# Nanobody side chains at the surface of CutA

The target is the divalent-cation tolerance protein CutA.

Target sequence: MSDSNHDFCVVLTTTNDDENKHAIIKALLSKQLAACIQEIPMTSHYVWQEEVCHDSETLLVIKSKKSLYTLVEESIRELHNYEVPQIVQLDIAAGFQPYLSWIAANTLETQKH

Starting nanobody, numbered sequentially along the chain: QVQLVESGGGLAKPGGSLRLSCVATGTERKIYTMGWYRQAPGKDRELVAEIPRGGSTKYADSVKGRFTISRDDAKNAVYLQMSDLKSEDTAVYYCNIRLALLFPGDRSKNNYWGQGTRVTVSS

Computed backbone of the complex, before any changes:
């Protein structure tokens, strides 16, 4: 198996809606686009009409492969209750190799060409 | 300006069928939730059915098995197929949409209602 630390990623997205959260989680796991998804309640702060505002959101920490990122992003975008949601990829620079191998084993195989 | 154009209401006999349609115009924003509500005279507006993008449809108990909601995102349309109509289904039916928020922290208006279409079920 050709697993290097640079083949893997974490994808981050946030939503303020529990139904949307569950739909995204179910879609990514059932399509094998993610091996594991952690959810973290959080408070987001931003500026709206020149005032600092805050909302409760949930952060999804999605464990996947870089080769699947485009499919992960598209699945999130299709379901998300925001037009321009946070969807960002963080490369895994180093990881415990049995864990990284587990991610590969529980996600779709990349196409060879 | 967001506009909801409803059609398909009217008079039906008990056991009959009607199909309601609603088309949203005036926005390029993604529509997250589409649905139908109804209000009989002297009563509060109540949910009939709603369908979020990629999520589970939701029906009022009184219409389960008789009504089917569907959506066509290419047309920004939502439909309500009403079958086995009963006199208690008589009401004004309102289309509702909730647009996707533009981005995290968007507080702009996103909830819109149609003018309503009357459904009357009587012998």
């Amino acid at each position: 198996m050709s697993d290097s630390n640079h083949d893997f990623c974490v994808v981050l997205t946030t939503t303020n809606d529990d139904e949307n959260k569950h739909a995204i989680i179910k879609a990514l796991l059932s399509k094998q686009l993610a091996a594991c998804i952690q959810e973290i309640p959080m408070t987001s702060h931003y500026v709206w009409q020149e005032e600092v505002c805050h909302d409760s959101e949930t952060l999804l920490v999605i464990k996947s492969k870089k080769s699947l990122y485009t499919l992960v992003e598209e699945s999130i975008r299709e379901l998300h209750n925001y037009e321009v949601p946070q969807i960002v990829q963080l490369d895994i620079a180093a990881g415990f190799q049995p864990y990284l191998s587990w991610i590969a084993a529980n996600t779709l195989e990349t196409q060879k060409h | 300006q967001v506009q909801l154009v409803e059609s398909g209401g009217g008079l039906a006999k008990p056991g009959g069928s009607l199909r309601l349609s609603c088309v949203a115009t005036g926005t390029e924003r993604k529509i997250y939730t589409m649905g139908w509500y109804r209000q009989a005279p002297g009563k509060d507006r109540e949910l009939v059915a709603e369908i979020p993008r990629g999520g589970s449809t939701k029906y009022a108990d009184s219409v389960k098995g008789r009504f089917t909601i569907s959506r066509d995102d290419a047309k920004n349309a939502v439909y309500l197929q009403m079958s086995d109509l009963k006199s208690e289904d008589t009401a004004v039916y309102y289309c509702n949409i909730r647009l996707a928020l533009l981005f995290p922290g968007d507080r702009s208006k996103n909830n819109y209602w149609g003018q309503g279409t009357r459904v009357t079920v009587s012998s």

Every structure and outcome here is a model's prediction, and none is an experimental measurement.

## CDR3 beside the target's Trp48

The first step is S108T, and all told the variant is predicted to bind about as strongly as the starting design. The binder's Ser108, in CDR3, rests against the target's Trp48, whereas threonine finds no lasting partner. Nearby, the binder's Leu102 loses a backbone hydrogen bond while Phe103 and Pro104 gain contacts, perhaps evening things out. Serine stays.

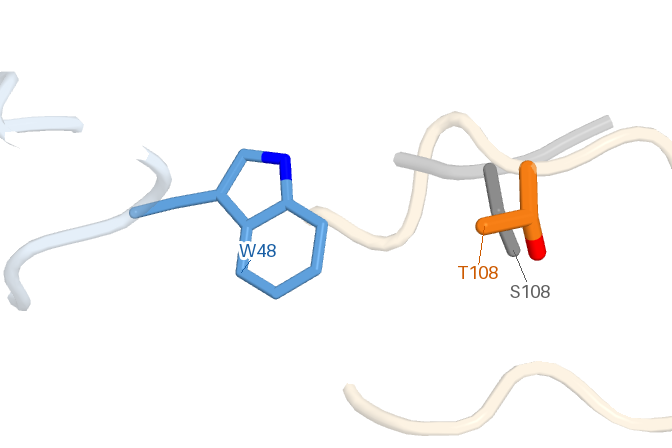
S108T beside the target's Trp48, with the old side chain in gray, the new one in orange and target residues in blue. Throughout, dashed lines are the polar contacts of just the one model drawn; the text counts only contacts that most of the models share.

D106V, compared with the best design so far, is predicted to reduce affinity. The binder's Asp106 only grazes the target's Trp48, and with valine the model cannot place the nanobody reliably. A branched, nonpolar side chain may suit this stretch of loop poorly, so aspartate stays.

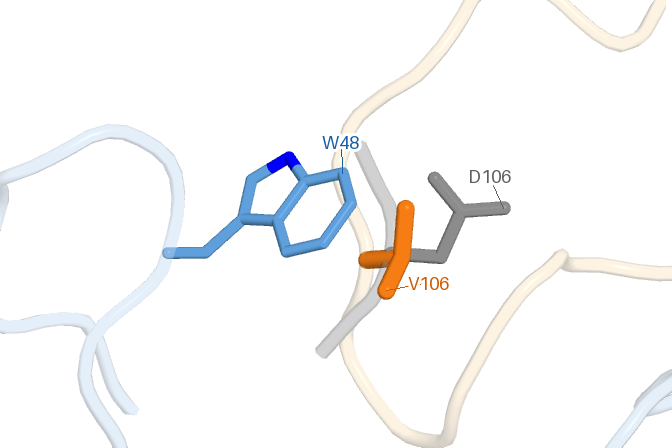
D106V and the target's Trp48.

## CDR1 and CDR3 around the target's Asn81

For Y32K, predicted binding goes down. The binder's Tyr32, in CDR1, hydrogen-bonds to the target's Asn20 and lies against Asn20, His80 and Asn81. Lysine leaves the complex without a dependable arrangement, possibly because a flexible chain cannot replace a broad ring. The swap is dropped.

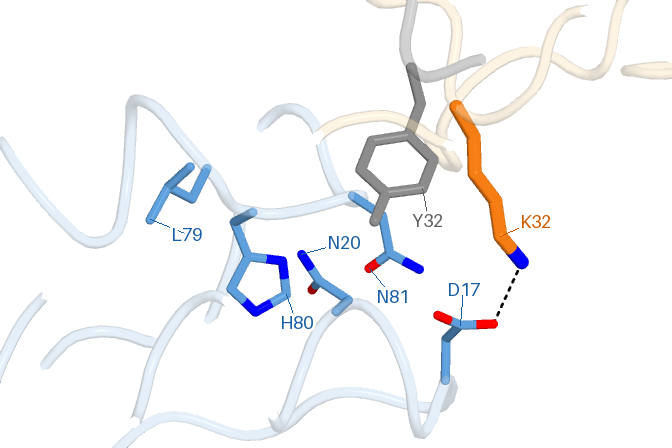
Y32K among the target's Asp17, Asn20, His80 and Asn81.

On balance, the L101Q variant is expected to bind more strongly. The binder's Leu101, in CDR3, forms backbone-to-backbone hydrogen bonds with the target's Asn81 and Glu83 and sits against Tyr82. Glutamine keeps all of this and adds a hydrogen bond to the target's Asn16, while the binder's Asp106 settles against Trp48. The amide probably helps by reaching a polar partner that leucine's side chain cannot bond with. L101Q is carried forward.

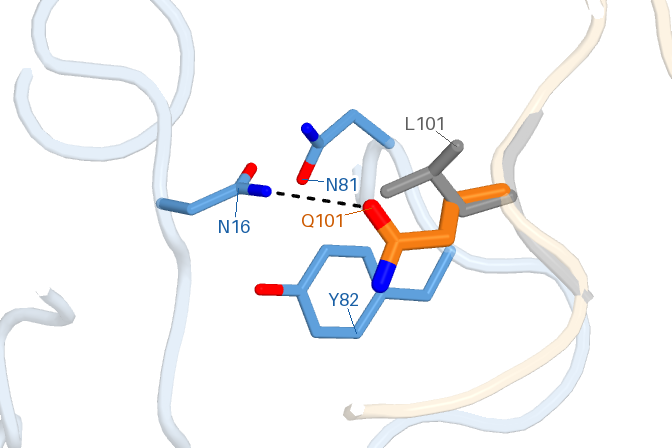
L101Q with the target's Asn16, Asn81 and Tyr82.

Relative to this new best design, Y32R is predicted to cut affinity sharply. Tyrosine's contacts with the target's Asn20, His80 and Asn81 give way to an uncertain placement of the binder. Arginine has a flat, hydrogen-bonding tip, but that seems an inadequate substitute for the ring. Tyrosine stays.

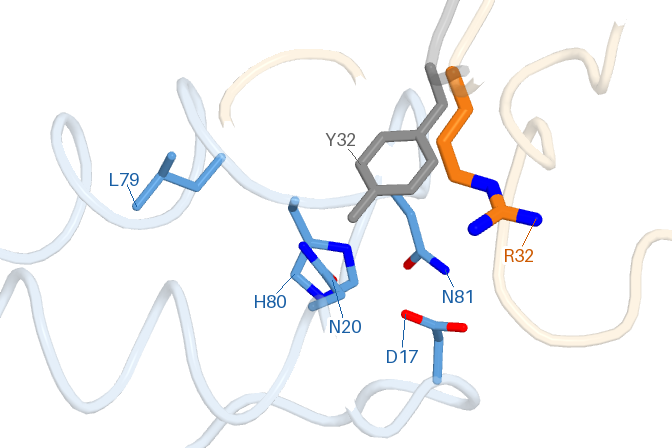
Y32R near the target's Asp17, Asn20, His80 and Asn81.

With Y32N, the direction of computed binding is downward. Asparagine touches the target's Asn81 and hydrogen-bonds to its backbone, but gives up tyrosine's contacts with Asn20 and His80. It appears too short to span the site, and it is not kept.

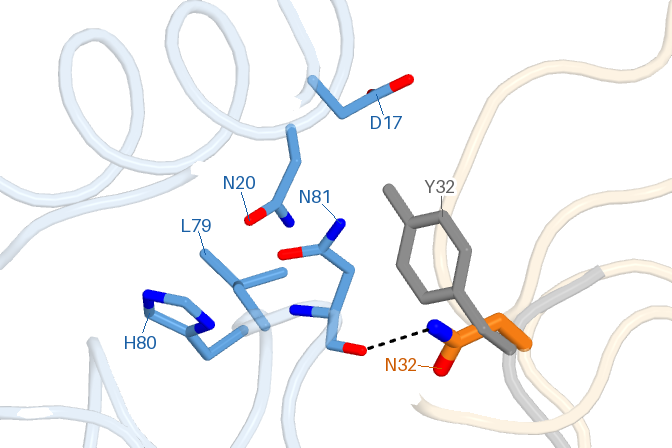
Y32N facing the target's Asn20, His80 and Asn81.

Overall, the Y32Q variant is modelled as binding far more weakly. Of tyrosine's partners on the target, glutamine retains only Asn81, and it makes no hydrogen bond. Extra length thus does not rescue an amide here, which suggests that shape matters as well as reach. The swap is discarded.

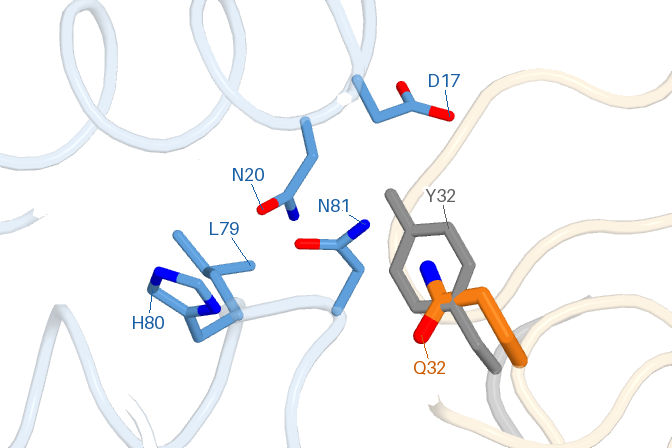
Y32Q with the target's Asn20, His80 and Asn81.

## CDR3 on the Tyr46 and Trp48 face, and CDR1

G105Y, set against the best design so far, is predicted to lower affinity. The binder's Gly105, in CDR3, just brushes the target's Tyr46, Trp48 and Asp55. Tyrosine lies against Ser44, Tyr46 and Glu57 and hydrogen-bonds to Glu57. Elsewhere, the binder's Phe103 gains the target's Val84 and Ser108 leaves Trp48. The richer contacts do not explain the decline; the loop may need glycine's small size or backbone freedom. Glycine stays.

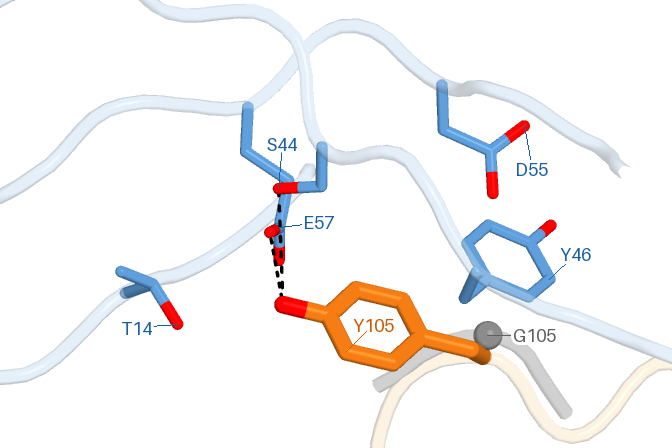
G105Y against the target's Ser44, Tyr46, Asp55 and Glu57.

For S108P, predicted binding falls steeply. Serine lies beside the target's Trp48, while proline yields no trustworthy model of the complex. Since threonine is tolerated, the likely trouble is proline's ring, which restricts the backbone and removes its amide hydrogen. Serine is retained.

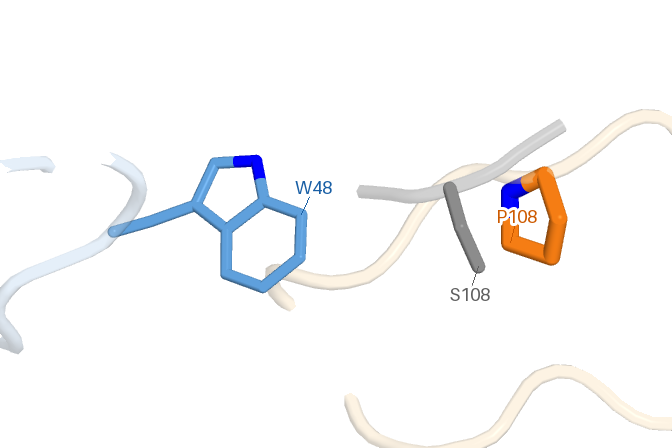
S108P next to the target's Trp48.

All told, the Y32S variant is expected to bind much more weakly. With serine, the model finds no convincing placement to replace the one in which tyrosine meets the target's Asn20, His80 and Asn81. A hydroxyl is apparently of little use without the ring that holds it out. The swap is dropped.

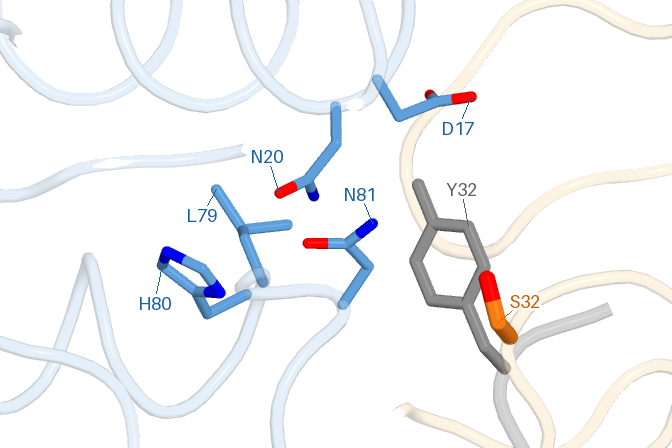
Y32S near the target's Asp17, Asn20, His80 and Asn81.

D106M, compared with the best design so far, is predicted to reduce affinity greatly. The binder's Asp106 now rests on the target's Trp48, and methionine leaves the binding arrangement unresolved. Methionine often suits aromatic neighbors, but its result echoes valine's, suggesting that the loop depends on aspartate's polarity or backbone preferences. Aspartate stays.

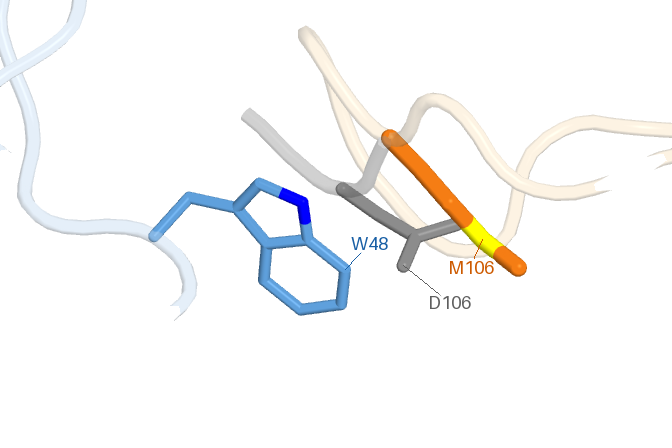
D106M alongside the target's Trp48.

With T33I, computed binding moves upward. Neither threonine nor isoleucine at this CDR1 position holds a lasting contact with the target, but the neighbors shift. The binder's Lys30 gains a hydrogen bond to the backbone of the target's Tyr82. Tyr32 trades its earlier hydrogen bond to Asn20 for one to Asp17, which it also lies against. The benefit is presumably indirect, perhaps from isoleucine supporting CDR1 in a better position. T33I joins L101Q in the best design so far.

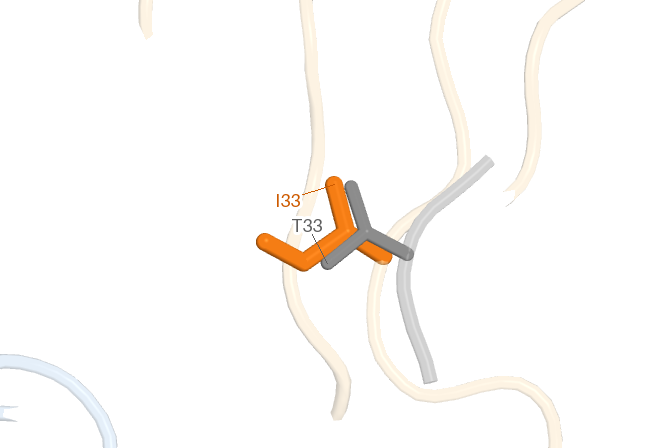
T33I, with no target residue close enough to be drawn.

Taken as a whole, the G105M variant is predicted to bind far more weakly. Where glycine only skims the target, methionine presses against Tyr46, Cys53 and Asp55, and its backbone hydrogen-bonds to Tyr46. The binder's Phe103 gains contact with Trp48, but Arg107 loses it, Leu102 loses its backbone bond to Val84, and Ser56 in CDR2 loses its bond to Glu19. As with tyrosine, filling this space may disturb the surrounding fit. Glycine stays.

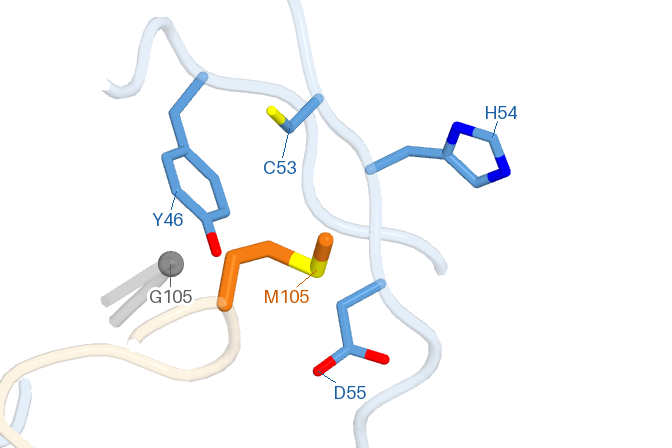
G105M against the target's Tyr46, Cys53, His54 and Asp55.

Y32A, measured in the model against the best design so far, is expected to weaken affinity severely. Tyr32 now hydrogen-bonds to the target's Asp17 and the backbone of Asn20, and touches both as well as Asn81. With only a methyl group there, no reliable complex emerges, consistent with tyrosine acting as an anchor. It is retained.

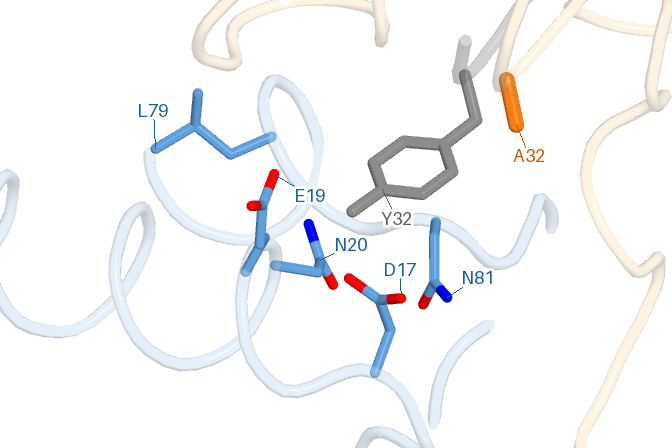
Y32A near the target's Asp17, Asn20 and Asn81.

For S108G, predicted binding holds about level. In this design serine makes only glancing contact with the target's Trp48, and glycine does the same. Together with the threonine result, this suggests that the side chain contributes little. The best design so far keeps serine.

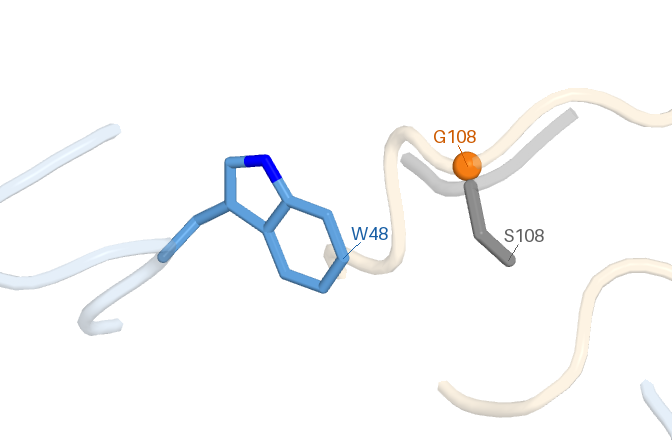
S108G beside the target's Trp48.

## CDR3 along the target's His80 to Val84 loop

All told, the A100N variant is predicted to bind more strongly. The binder's Ala100 touches the target's Tyr82 and Glu83. Asparagine keeps those contacts, extends to Asn81, and hydrogen-bonds to Glu83 and the backbone of His80. The binder's Lys30 gives up its bonds to the backbone of His80 and Tyr82, so this is partly an exchange. A compact amide plausibly fits this polar loop well enough to outweigh the loss. A100N is carried forward.

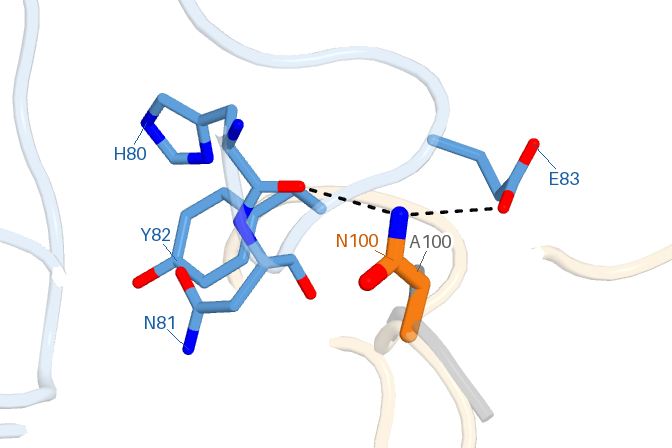
A100N with the target's His80, Asn81, Tyr82 and Glu83.

L102M, compared with the best design so far, is predicted to leave affinity about the same. The binder's Leu102 pairs its backbone with those of the target's Glu83 and Val84. Methionine preserves the pairing and adds contact with Glu83, to no evident benefit. The backbone seems to do the work here, and leucine stays.

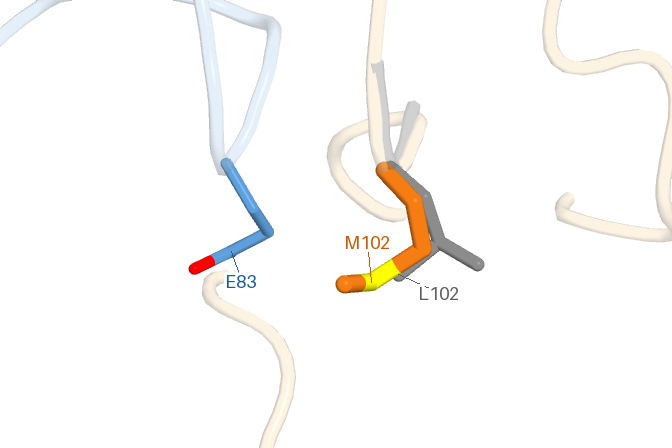
L102M and the target's Glu83.

## The assembled design

The best design overall is T33I/A100N/L101Q. It is predicted to bind far more strongly than the starting nanobody, although the modelled interface is only moderately certain.

Final sequence: QVQLVESGGGLAKPGGSLRLSCVATGTERKIYIMGWYRQAPGKDRELVAEIPRGGSTKYADSVKGRFTISRDDAKNAVYLQMSDLKSEDTAVYYCNIRLNQLFPGDRSKNNYWGQGTRVTVSS

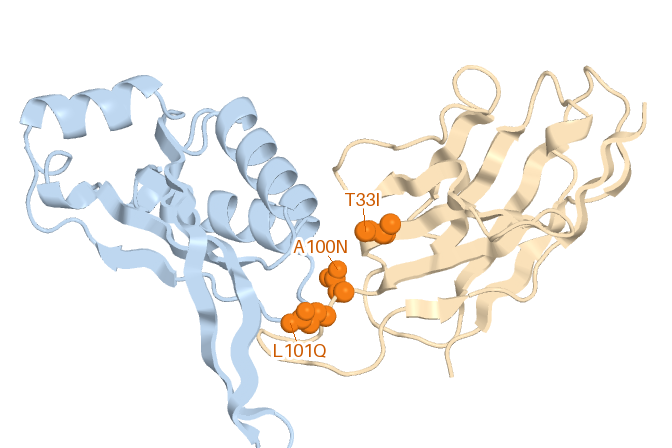
The whole final complex, with the target in pale blue, the binder in pale orange and the side chains that differ from the start as orange spheres.

## What CutA wants from a binder

The predictions favor a CDR3 that runs along the target's His80 to Val84 loop, with binder positions 101 and 102 pairing backbone to backbone. Neutral amides suit this polar region: Asn100 bonds to the target's His80 and Glu83, and Gln101 reaches Asn16. Position 102 accepts leucine or methionine.

In CDR1, they favor tyrosine at 32, spanning the target's Asp17, Asn20 and Asn81. The small, amide and positively charged replacements all lower predicted affinity, though other aromatics are untested. Isoleucine is preferred to threonine at 33 despite having no steady contact of its own.

On the target's aromatic face, the binder's Phe103 and Asp106 meet Trp48, Pro104 meets Tyr46 and Tyr82, and Arg107 forms a salt bridge with Asp55. Of these, only Asp106 is tested by swaps. The predictions argue against bulky replacements for Gly105, nonpolar replacements for Asp106 and proline at 108, where serine, threonine and glycine all serve. On this face, they favor leaving the loop's fit intact over adding contacts.